# A helical minibinder against a MarR-family regulator

The starting design is a 91-residue minibinder that lays its second and third helices against a MarR-family DNA-binding transcriptional regulator from Desulfobacterales. All structures and binding effects here are computed, and only experiments could confirm them.

Target sequence: MSDSHFVYKLSVIRKLAFSFLEEEMARAGVKDLPPSFGDILYIVHTKGPVAVKDIAAHSYKDKSTVSTIIHQLEKKGYVQKEPDPDDGRKVRVTLTETAATHMESMARISAGLKEKLFQDMSREERDILFLLMDKIERNLKRS

Starting design: GDDDEEEYRELARALEAAINRLKKAISDGDAEAAAEIYVELKEAHKDFYDFIDDHGVDNEEVDELLEAYVQTDDSYEEFMADVLAALEKSQ

Structure prediction before any mutation:
Amino acid sequence: MSDSHFVYKLSVIRKLAFSFLEEEMARAGVKDLPPSFGDILYIVHTKGPVAVKDIAAHSYKDKSTVSTIIHQLEKKGYVQKEPDPDDGRKVRVTLTETAATHMESMARISAGLKEKLFQDMSREERDILFLLMDKIERNLKRS
Amino acid sequence: GDDDEEEYRELARALEAAINRLKKAISDGDAEAAAEIYVELKEAHKDFYDFIDDHGVDNEEVDELLEAYVQTDDSYEEFMADVLAALEKSQ
Repeated sequence: MSDSHFVYKLSVIRKLAFSFLEEEMARAGVKDLPPSFGDILYIVHTKGPVAVKDIAAHSYKDKSTVSTIIHQLEKKGYVQKEPDPDDGRKVRVTLTETAATHMESMARISAGLKEKLFQDMSREERDILFLLMDKIERNLKRS
Repeated sequence: GDDDEEEYRELARALEAAINRLKKAISDGDAEAAAEIYVELKEAHKDFYDFIDDHGVDNEEVDELLEAYVQTDDSYEEFMADVLAALEKSQ
């Protein structure tokens, strides 16, 4: 087996993982939400109440794009903006009650993906995998 | 004001044009054109979003353009990932 197709292998794995997520989201009734919206919703769920700049830091998307996604999610009824309790001039993003109901399903779907990805892997194998992937990421970030 | 509405229309047209051009470049499989247009898209989007945010503009056209922008941004990321994978495989 050649390891010369590393990027291709990653692309295949990513597509299979996204296919799994799309199928499970559709079963849960979240059929027309793009993956980038799901990522943002997950960050708000786990970190909220949270400022847009902090969402952007966790999403690896530029701040303008995150602001746009938050605007769209607000229009769709998934998030709302609240005054920061420590500074009323600042705004924090939170989930609506409607979105919170969907996020329980999303959390279960995310857990299902993780279980499927690491099926038949020991804890040690998973730890080594992430260590090696971190090394590769650092190599690609160096100029 | 009249100057604000003229600026809105100019910015909205620029964003819409960048979206349509990028969709076409992706559909054509033209990675070089797509990358060039993507730079234009990010600039047009930032200018448009800053304007509507600053002026509190909130209407159906804004919603449609911003949704189209996010979908196009996602499509570009997916398209370029596929291009890079295909280049590696073809060596």

On binder helix 2, K42, H45 and Y49 meet the target between D62 and T68. From helix 3, L66, Y69 and V70 join them around target T65 and T68, while binder D58 and D63 form salt bridges with target K75. Farther along, binder D74 and D82 pair with target K61 and K15, and the tail of helix 3 rests against target H5 to Y8.

Each variant is compared with the parent, the best design up to that point. Swaps always refer to the binder.

## The middle and tail of helix 3

E32V+L66V+K89R performs about like the parent in silico and is not kept. Position 32 has no stable contact either way. The smaller V66 still touches target T68 and trades target H71 for Q72. R89 stays against target H5 and Y8, without the backbone hydrogen bond to H5.

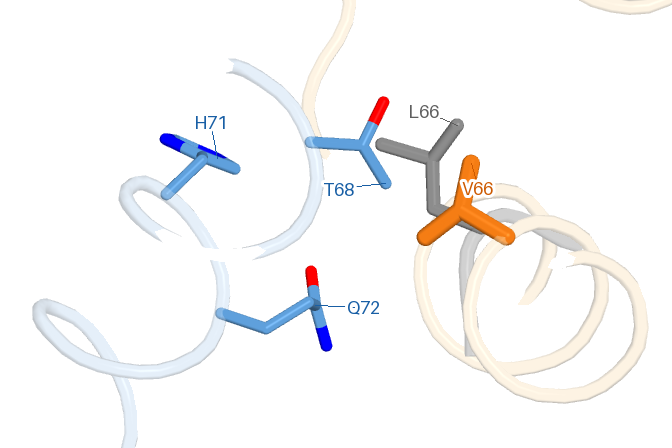
L66V beside target T68, H71 and Q72, with the old side chain gray, the new one orange and target residues blue. Each close-up shows one of several predicted models, with close polar atoms joined by dashes; a bond that most other predictions lack is treated as absent in the text.

E67R+V70D+E88S underperforms severely in silico, leaving no reliable model of the complex. In the parent, E67 only grazes target Q72, V70 nestles against target F37, T68 and I69, and E88 hydrogen bonds to the target backbone at F6 to Y8. Burying a charge at 70 or shortening 88 could each be costly.

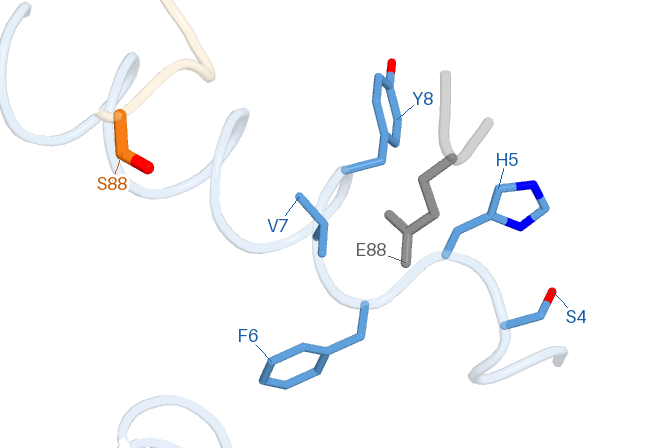
E88S, overlaid on the parent's pose, with target S4 to Y8.

L66M+L84P+K89I is computed to be neutral, so the parent stays. M66 retains target T68 but not H71, and I89 retains target Y8 but not H5. P84 settles against target V7, which leucine hardly reached. Proline usually strains a helix, but may be tolerated this near the end.

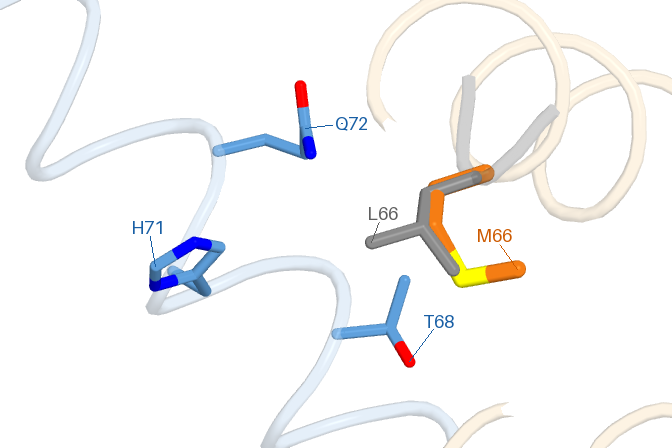
L66M with target T68, H71 and Q72.

K42E+L66F is computed to be strongly unfavorable, and the binder cannot be placed with confidence. The parent's K42 forms a salt bridge with target D62 and a hydrogen bond with target T65, so glutamate probably brings repulsion. Phenylalanine may also crowd target T68 and H71, where leucine fits.

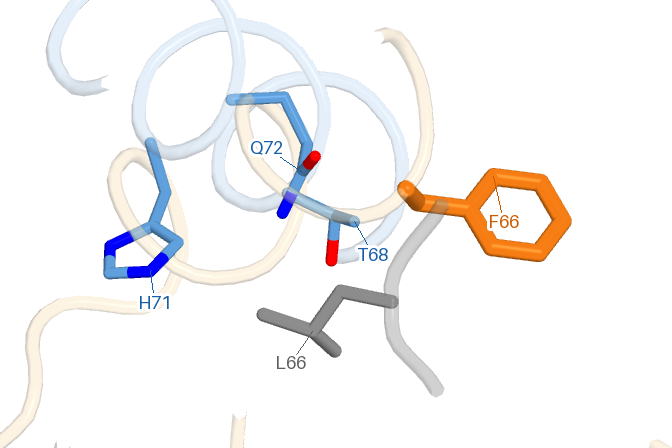
L66F superimposed on the parent's pose, near target T68, H71 and Q72.

## Around target T68 and the target's N-terminus

H45I+D58L+L84F also underperforms by a wide margin in silico, with no dependable pose. Hydrophobic side chains cannot replace the hydrogen bond from H45 to target T68 or the salt bridge from D58 to target K75, a plausible cause. F84 also adds bulk where leucine only brushed target V7.

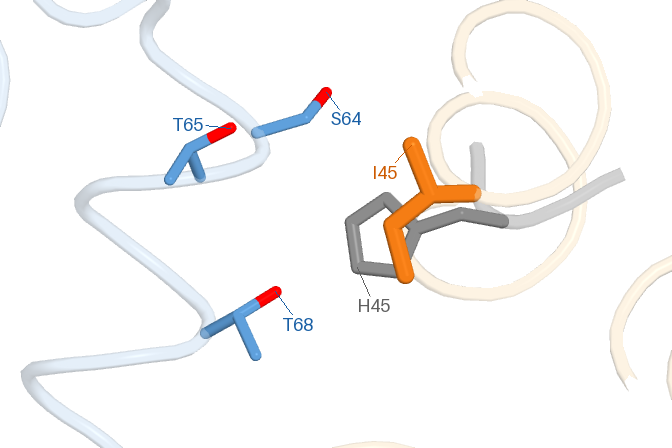
H45I with target S64, T65 and T68.

With L66M+E88D+S90A, the computed result is essentially unchanged, and nothing is carried forward. The shorter D88 loses packing against target F6 but preserves the hydrogen bonds to the target backbone at F6 to Y8. M66 lies against target T68 and Q72, and position 90 remains outside the interface.

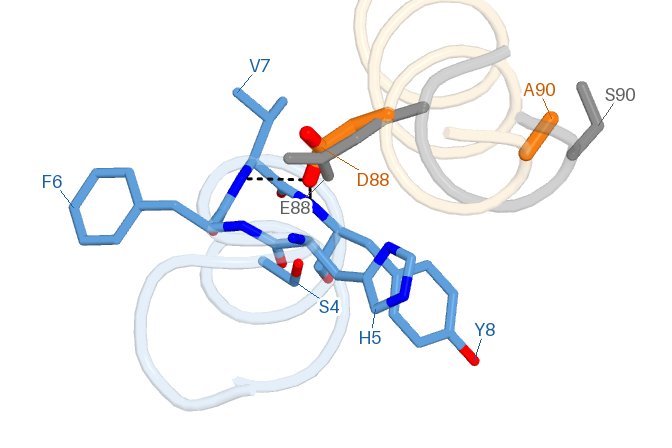
E88D and S90A, with target S4 to Y8.

H45S+K46Q+L66N is computed to be highly unfavorable and yields no trustworthy complex. Serine may be too short to reach target S64 and T68 as H45 does, and asparagine may poorly replace leucine against target T68 and H71. K46 has only a glancing contact with target S64 to lose.

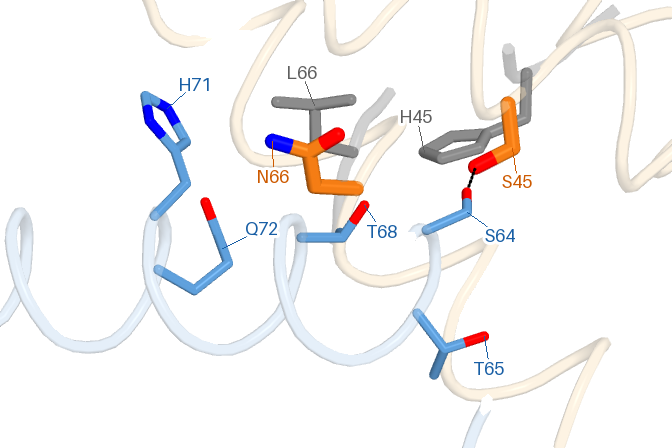
L66N and H45S among target S64, T65, T68, H71 and Q72.

L66A+E88D outperforms the parent in silico and takes its place. A66 touches target Q72 instead of T68 and H71, while D88 keeps the hydrogen bonds to the target backbone. Binder Y49 gains packing on target S64 and a hydrogen bond to target S67. Since E88D also appeared in a neutral variant, less bulk at 66 may be letting the helices settle, but neither swap is tested alone.

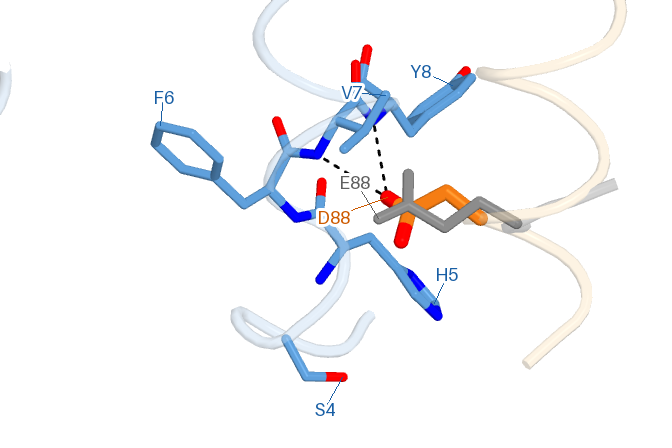
E88D beside target H5, F6, V7 and Y8.

## The face opposite target K61 to K75

D63N+Y69F+E77D is computed to be unfavorable. Neutral N63 gives up the salt bridge to target K75 and hydrogen bonds to target H71 instead of Q72. F69 still touches target T65 but lacks the hydroxyl that bonded to it. A new salt bridge from D77 to target K61 apparently does not compensate.

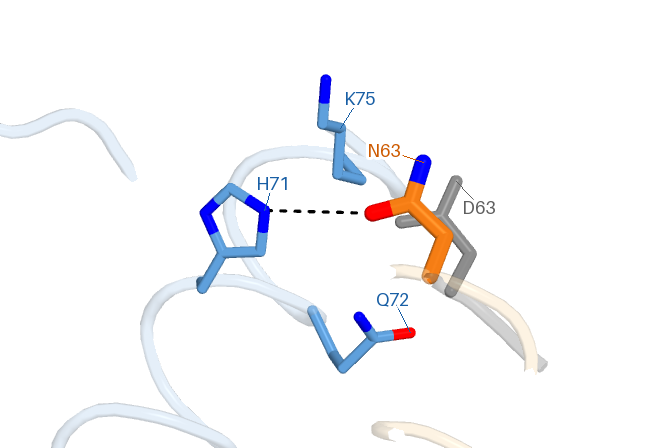
D63N with target H71, Q72 and K75.

In silico, H45N+A81F+K89R underperforms the parent. N45 adds hydrogen bonding to target S64, F81 reaches target V7, L10, S11 and R14 where alanine had no stable contact, and R89 hydrogen bonds to target Y8 rather than H5. Meanwhile, binder Y49 loses its newly gained contacts and D73 loses a salt bridge to target K61. These mixed changes do not clearly explain the result.

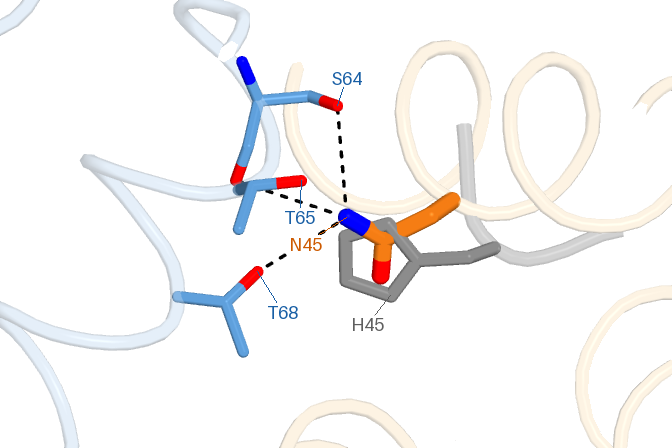
H45N with target S64, T65 and T68.

Y69F+D73P comes out level with the parent in silico and is set aside. The swaps remove a hydrogen bond to target T65 and a salt bridge to target K61, and binder K42 and D58 lose their salt bridges too. New contacts from V70 to target T68 and Q72 and from D63 to target H71 may compensate, though they hardly account for such tolerance.

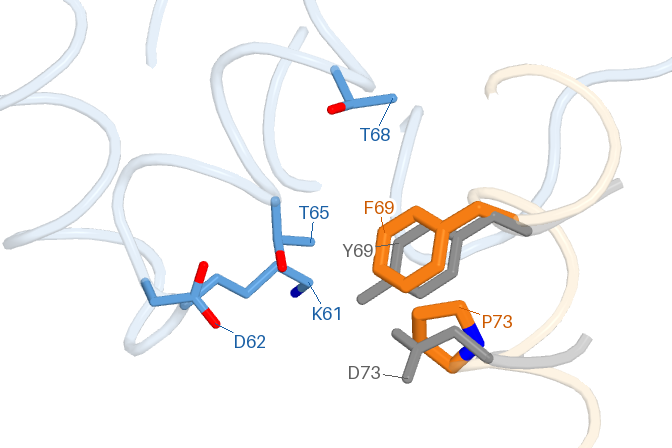
Y69F and D73P near target K61, D62, T65 and T68.

## The acidic residues along helix 3

Y49L+D82F+A85T underperforms heavily in silico. L49 keeps target S64 but loses S67, F82 forfeits the salt bridge to target K15, and T85 no longer rests on target Y8. Binder D88 also loses its hydrogen bonds to target F6 and V7, suggesting that the tail has loosened.

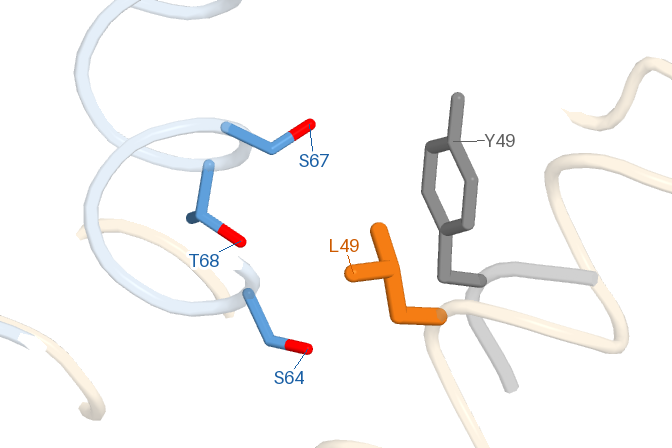
Y49L with target S64, S67 and T68.

V70L+E77G+D88L is computed to be unfavorable. L88 touches target V7 and bonds through its backbone to target S4, but its side chain cannot accept hydrogen bonds from target F6 to Y8, a likely cost. L70 adds contact with target T68. G77 touches nothing steadily and may destabilize the helix, where nearby D73 and D74 lose their salt bridges to target K61.

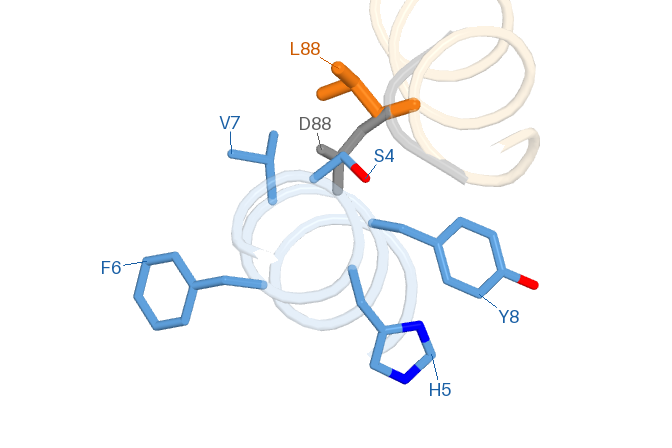
D88L with target S4 to Y8.

For D63L+V70T+D82H, the computed effect is sharply unfavorable, and no convincing pose emerges. The parent's D63 and D82 pair with target K75 and K15, so removing both acids may release widely separated anchors. T70 also brings a hydroxyl to where valine meets target F37 and I69, with an effect that cannot be separated out.

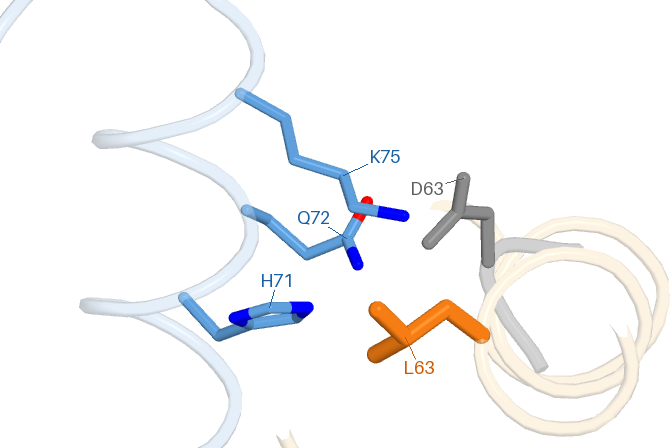
D63L, placed on the parent's pose, with target H71, Q72 and K75.

## Helices 2 and 3 around target S64 to Q72

H45N+K46S+Y49M is computed to be favorable and becomes the parent. N45 replaces histidine's packing on target S64 with hydrogen bonds and keeps the bond to target T68. M49 lies across target S67 and T68, while position 46 still only skims target S64. Binder V62 and D63 gain contacts with target H71, although the salt bridges to target K61 disappear. H45N made the same bonds in an unfavorable variant, so its value may depend on its neighbors, such as the flexible methionine.

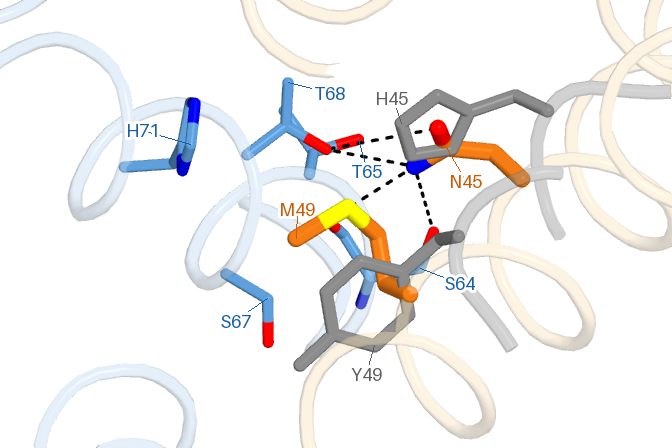
Y49M and H45N with target S64, T65, S67, T68 and H71.

V70T+A81F+K89R outperforms that parent in silico and is kept. Similar in shape to valine, T70 stays against target F37 and T68 and adds a hydrogen bond to target Q72, as does the backbone of A66. F81 covers target V7, L10, S11 and R14, where alanine only grazed S11. R89 adds hydrogen bonds to target H5 and Y8. Each swap appeared earlier in an unfavorable variant, which suggests that the combination matters.

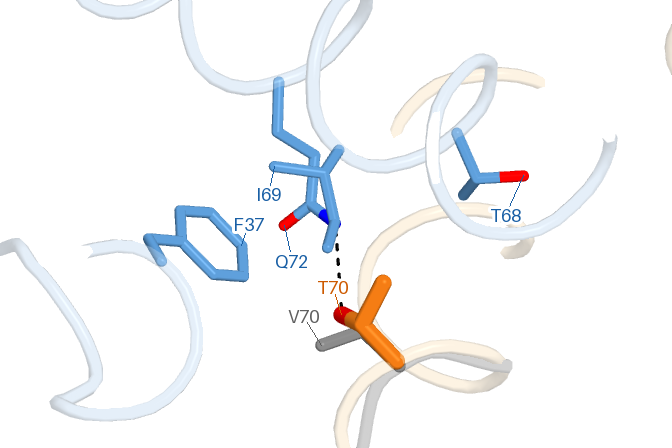
V70T with target F37, T68, I69 and Q72.

## The whole interface

The best design carries H45N+K46S+Y49M+L66A+V70T+A81F+E88D+K89R. It far outperforms the starting design in silico, and its interface is predicted with confidence.

Final design: GDDDEEEYRELARALEAAINRLKKAISDGDAEAAAEIYVELKEANSDFMDFIDDHGVDNEEVDELAEAYTQTDDSYEEFMFDVLAALDRSQ

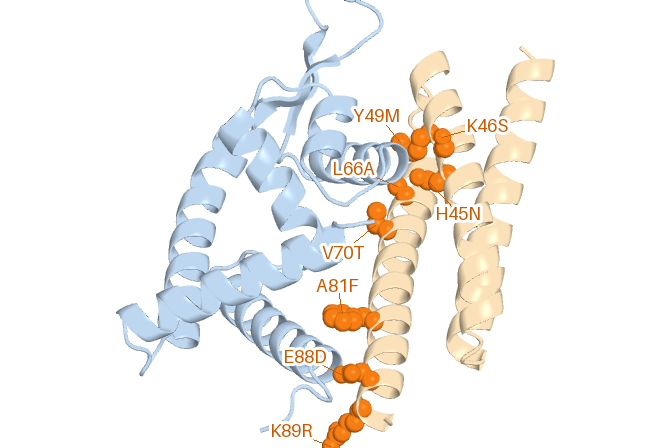
The final complex, with the target pale blue, the binder pale orange and side chains that differ from the start as orange spheres.

Along target D62 to Q72, the predictions favor modest bulk and well-placed hydrogen bonds. On the binder, that means lysine at 42, asparagine at 45 together with methionine at 49, a small residue at 66, an aromatic ring at 69, and threonine or valine at 70. Acids at binder 58, 63 and 82 complement target K75 and K15.

Near the target's N-terminus, they favor an acid at binder 88 to accept backbone hydrogen bonds and alanine at 85, with phenylalanine at 81 and arginine at 89 in the final combination.

The predictions argue against an acid at binder 42 or 70, phenylalanine or asparagine at 66, isoleucine or serine at 45, and hydrophobic replacements for the acids at 58, 63, 82 and 88. All of these preferences come from grouped swaps, so each may depend on the residues around it.